# Reading side-chain replacements in a minibinder

The target is the host attachment protein of Aerosticca soli.

Target sequence: MWFLVADNGRARVVEYRLPDKAWQEVACFDNPDAHLPVHEIARDRPPRVDESAAPGHHAIEPHTTPREKTAQQFARQLSDFLLKAAQENRYDKLVLVSPPRFLGVLREHLDEACKARLWDELQHDYTTLTFEELRDRLAKLELKF

Starting minibinder: SGILDEFYELYEEAKEKGKEKLENILFFFYFRYAFLEEQGEFGEEERREAIKLLEELKKMLNQ

Modelled complex:
């Protein structure tokens, strides 16, 4: 079983293995752009059309904010990792542990192979815990069945 | 530890038979009881509850 413990800035992948009852952190990810000032992230916005230069023109605005675009890129990275690991049969059951907003972004980017292994989703931000604290919190989760 | 071994064996049987709901129930209680045992919190009351649950899950699997 794998737990993905994530927010928009960090993710940790924790394995619980049977029959040896072993806990292991198998991967760790950082999203460096989650800490950038908004003006640095905003460099990725589409260029503005000069309203005085184009007949019938209007400014084209992106549907997502720069911070949301950064979170979507991070969720895509995590999804790609989880997909590769699923294809390698590294896990058969997946639990997501994330704050509500990033949990929604993760769910949108998970491949069907990952969703087929998805057992539960729990709304917590445990990314900053020590490994021992994280293990104890994960062990106490109320999983659906 | 003996009762945990029985949970694990039943979990493997449920998985082999394709009983996904029973597989998940067995995994969850094995997971919970293994953690309680490690913490020294798997006492006589918890063991009695686990034995009852194991008996019921054996019946469900062998229907």

Every structure here, and every gain, loss or tie in binding, is a computed estimate rather than a measurement.

## 1. E23K

What is the expected effect of E23K, in the binder's second helix? It probably weakens binding.

Binder Glu23 forms a salt bridge with target Lys93, although it also sits near the negative target Asp92. Lysine reverses the charge and presumably forfeits that bridge, but the variant cannot be placed reliably on the target. Glu23 stays.

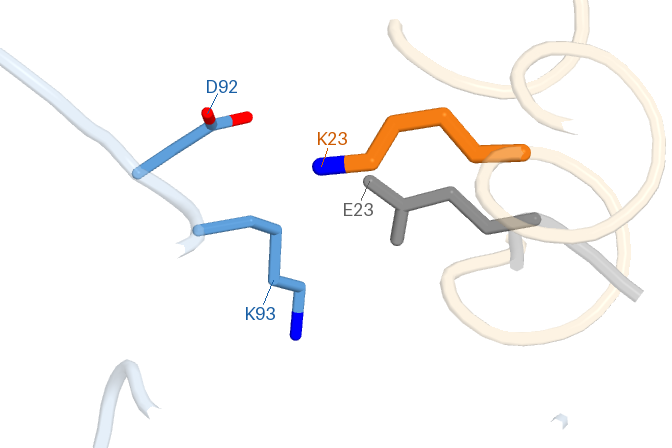
E23K beside target Asp92 and Lys93, with the old side chain gray, the new one orange and target residues blue. Only one of the repeated predictions is pictured each time, with dashes for its possible hydrogen bonds; the text counts only contacts that most of the models share.

## 2. E23Y

Would you expect E23Y to keep, gain or lose binding? It is likely to lose binding.

Again the modelled placement is too uncertain to read contacts from. Since neutral tyrosine and positive lysine both fall short, the attraction to target Lys93 may outweigh the repulsion from Asp92. The starting design stands.

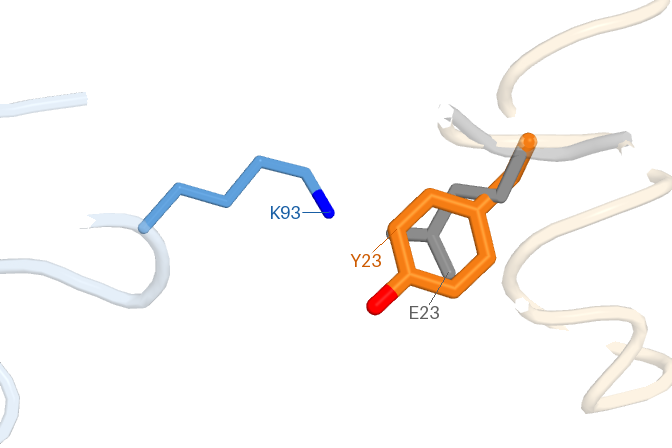
E23Y near target Lys93, with the variant laid onto the earlier design's pose.

## 3. Y30H

Is it true that the Y30H variant and the starting design bind about equally? No, the variant is predicted to bind better.

In the second helix, Tyr30 lies against target Leu18 and Lys21, whereas the smaller histidine touches only Lys21. Binder Tyr11 and Phe29 also lose touch with target Leu18 and Phe145, respectively, so the contacts do not explain the gain. Y30H is carried forward.

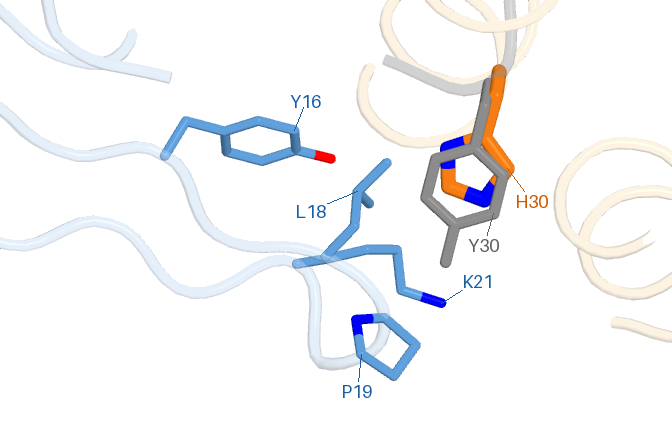
Y30H with target Tyr16, Leu18, Pro19 and Lys21.

## 4. I25M

Does I25M raise affinity over the best design so far? Yes, the computed affinity rises.

Both side chains reach target Phe145 from the second helix. Unbranched, flexible methionine may fit that ring more easily. Binder Lys21 and Phe29 now meet it too, and binder Phe31 reaches target Leu138. The replacement is kept.

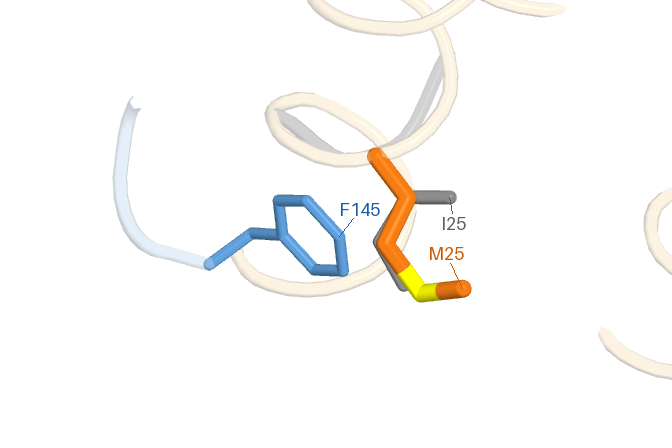
I25M beside target Phe145.

## 5. R32K

What should R32K do to binding? It probably leaves it about the same.

Arg32, in the second helix, forms a salt bridge with target Glu142 and hydrogen bonds to the backbone of target Lys140 and Leu141. Lysine retains only the bridge, suggesting that positive charge matters most here. With nothing gained, Arg32 stays.

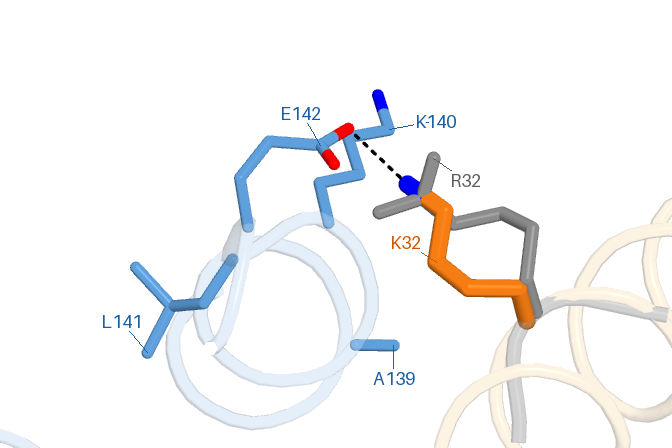
R32K with target Ala139, Lys140, Leu141 and Glu142.

## 6. F29W

Is F29W likely to keep, gain or lose binding? It is likely to keep it.

Phe29, in the second helix, rests against target Phe145. The bulkier tryptophan only grazes that ring, and binder Lys21 loses contact with it, so close packing here seems to have some slack. The replacement is not adopted.

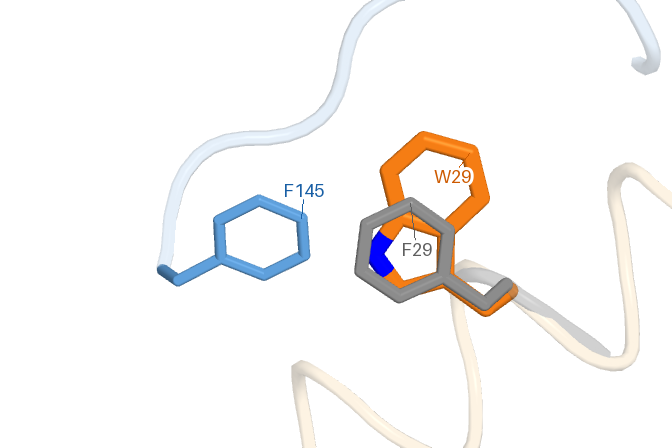
F29W beside target Phe145.

## 7. Y8V

The Y8V variant binds about as well as the best design so far: true or false? False, it is predicted to bind far worse.

From the first helix, Tyr8 covers target Leu18 and Pro19, but valine reaches only Pro19. Binder Phe27 also parts from target Trp119, and binder Ala34 from target Lys21. New contacts, including a salt bridge from binder Asp5 to target Lys21, apparently cannot offset the lost packing. Tyr8 stays.

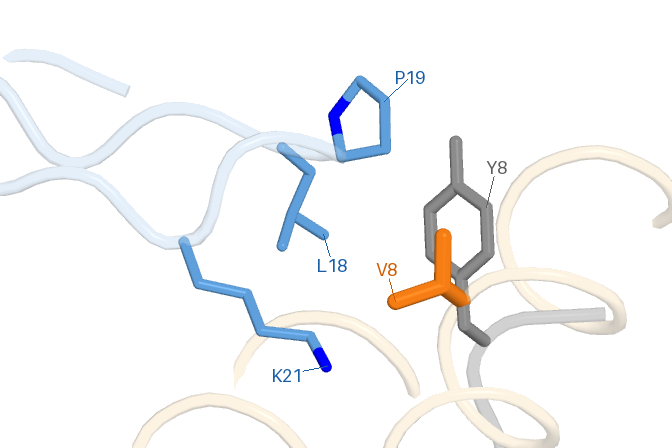
Y8V with target Leu18, Pro19 and Lys21.

## 8. K19N and F31I

Do K19N and F31I together enhance affinity? Yes, the modelled affinity improves.

Binder position 19 lies in a loop, with no lasting target contact before or after. In the second helix, Phe31 touches target Phe3, Tyr16, Trp23, Leu138 and Ala139, while isoleucine retains Tyr16 and Ala139. The smaller side chain may let its neighbor settle, since binder His30 gains a hydrogen bond to target Tyr16 and contact with Leu18. This round cannot credit either replacement alone, and both are kept.

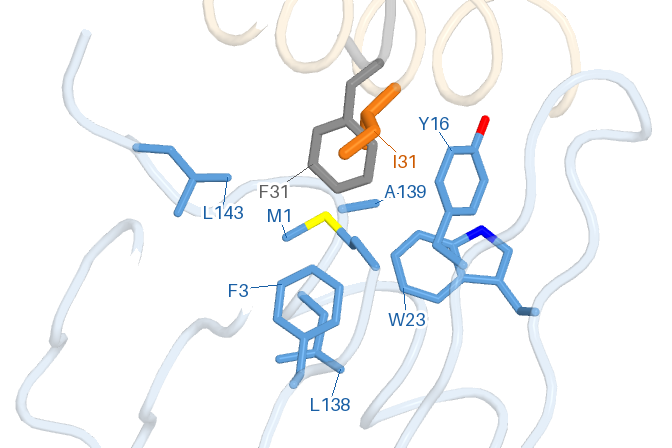
F31I among target residues including Phe3, Tyr16, Trp23, Leu138 and Ala139.

## 9. K15E and M25A

What is the expected outcome of pairing K15E with M25A? Binding is probably much weaker.

Reversing the charge of Lys15, in the first helix, removes its salt bridge with target Asp92. Shortening Met25 to alanine gives up target Phe145 for a faint brush with Leu143, and the binder shifts. Either loss could be responsible, and neither replacement is kept.

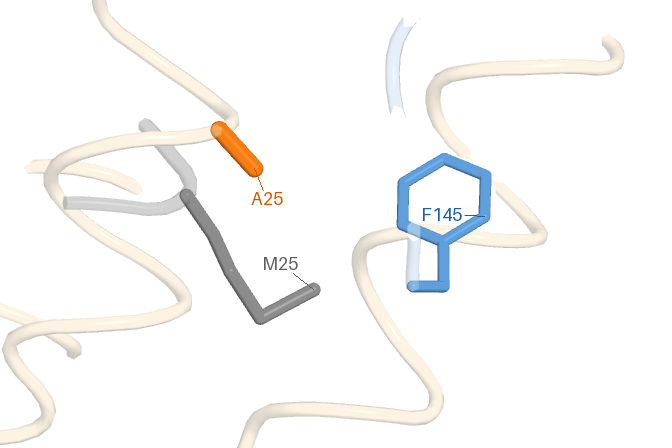
M25A beside target Phe145.

## 10. Y11N

Should Y11N keep, gain or lose binding? It is likely to lose a great deal.

In the best design so far, Tyr11 of the first helix leans on target Leu18. Short, polar asparagine finds no steady partner. The binder shifts, separating its Tyr8 from target Leu18 and its Lys15 from target Asp92, so the ring may help seat the whole helix. Tyr11 stays.

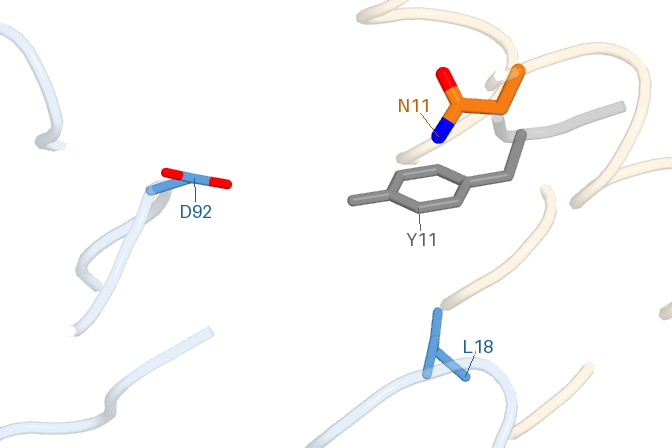
Y11N with target Leu18 and Asp92.

## 11. F29L

Is it true that F29L leaves binding about equal? No, predicted binding falls.

Leucine is still hydrophobic, but it loses Phe29's contact with target Phe145. Since tryptophan is tolerated, this position may need the reach of an aromatic ring. Phe29 remains.

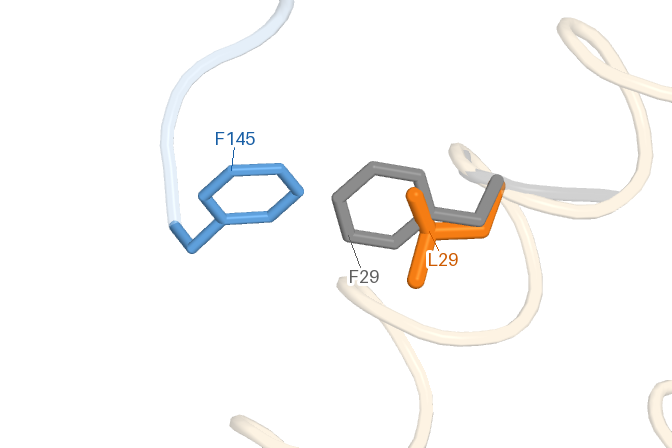
F29L beside target Phe145.

## 12. R32Y

Does R32Y improve on the affinity of the best design so far? No, the computed affinity drops sharply.

Binder Arg32 now bonds to the backbone of target Ala139, Lys140 and Leu141 while pairing with Glu142. Uncharged tyrosine holds none of these, and the binder adopts a different pose, as though it has lost an anchor. The replacement is dropped.

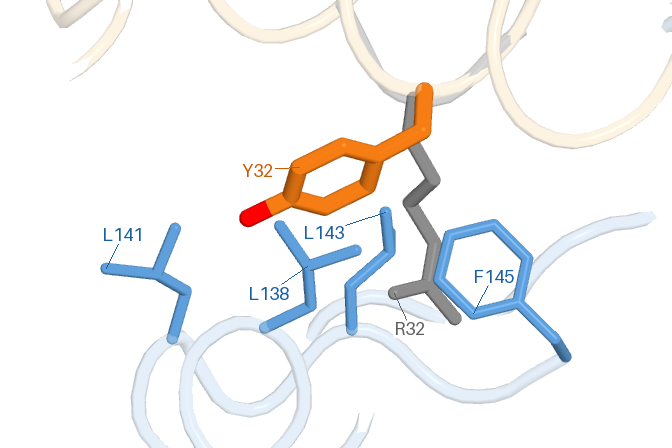
R32Y near target Leu138, Leu141, Leu143 and Phe145, with the old binder laid onto the new pose.

## 13. R32D

What is R32D expected to do? It probably weakens binding greatly.

Aspartate loses arginine's contacts and would tend to repel target Glu142. The hydrogen bond from binder His30 to target Tyr16 also disappears. Of the replacements at position 32, only lysine holds level, which again points to positive charge. Arg32 stays.

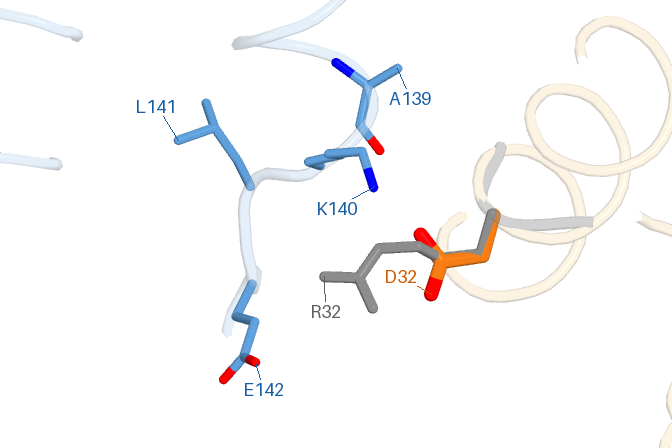
R32D with target Ala139, Lys140, Leu141 and Glu142.

## 14. A34E

Would A34E keep, gain or lose binding? It is likely to suffer a large loss.

Ala34, in the second helix, sits against target Lys21. Glutamate preserves that contact and adds a salt bridge, yet binder His30 loses its hydrogen bond to target Tyr16. Fitting a larger, charged group here may cost more than the bridge returns. Ala34 is retained.

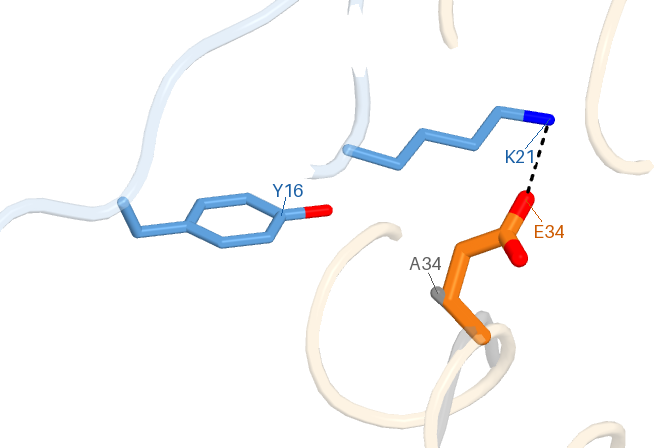
A34E with target Tyr16 and Lys21.

## 15. Y8V

With Asn19 and Ile31 now in the binder, Y8V leaves binding about equal: true or false? False, it is predicted to bind worse.

As in round 7, valine keeps target Pro19 but misses Leu18, and the salt bridge from binder Asp5 to target Lys21 appears. The penalty is milder, but its recurrence suggests that tyrosine's reach matters. Tyr8 stays.

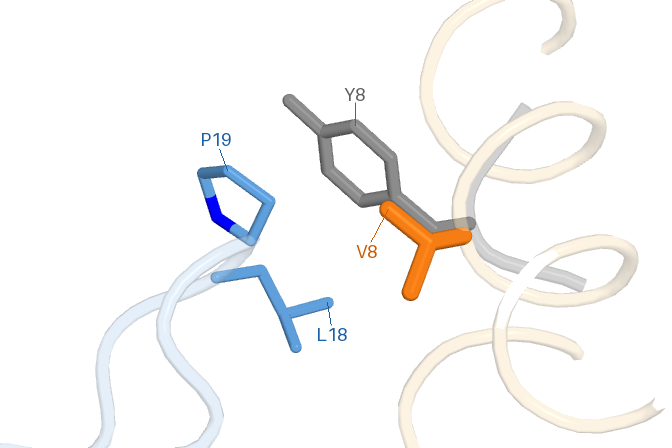
Y8V with target Leu18 and Pro19.

## 16. F27V

Does F27V enhance affinity over the best design so far? Yes, predicted affinity increases.

Phe27, in the second helix, touches target Met1, Tyr16, Leu18 and Trp119. Valine keeps Leu18 and Trp119 and adds Lys93. Binder His30 trades contact with target Lys21 for packing against Tyr16, and binder Tyr11 gains a hydrogen bond to target Asp92. Less bulk may let these neighbors fit more closely. F27V is kept.

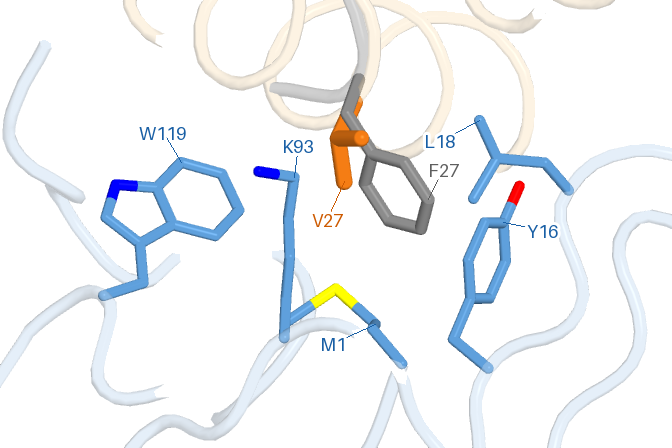
F27V with target Met1, Tyr16, Leu18, Lys93 and Trp119.

## What this target wants from a binder

The best design overall carries K19N, I25M, F27V, Y30H and F31I, and is predicted to bind far better than the start, with a confidently modelled interface.

Final sequence: SGILDEFYELYEEAKEKGNEKLENMLVFFHIRYAFLEEQGEFGEEERREAIKLLEELKKMLNQ

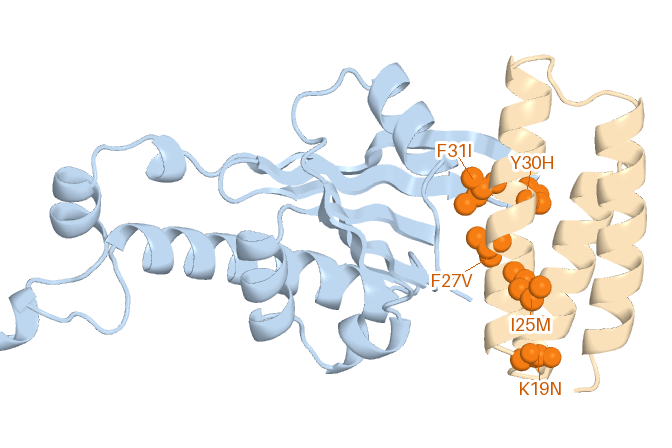
The final complex, with the target pale blue, the binder pale orange and the side chains that differ from the start as orange spheres.

On the binder's first helix, the predictions favor tyrosines at 8 and 11 over target Leu18. On the second, they favor methionine at 25 and an aromatic ring at 29 beside target Phe145. Around target Tyr16 and Leu18 they prefer the more compact binder residues Val27, His30 and Ile31, though Ile31 is tested only alongside Asn19. Binder Phe28, against target Trp119 and Phe145, and binder Phe35, against target Ala139, also line the interface but are never varied.

Among charges, the predictions favor a positive side chain at 32 facing target Glu142, glutamate at 23 facing target Lys93 and, less certainly, lysine at 15 facing target Asp92. They argue against shrinking the first helix's tyrosines, putting leucine at 29, removing or reversing the charges at 23 and 32, and swapping the small Ala34 for glutamate, even though that adds a salt bridge.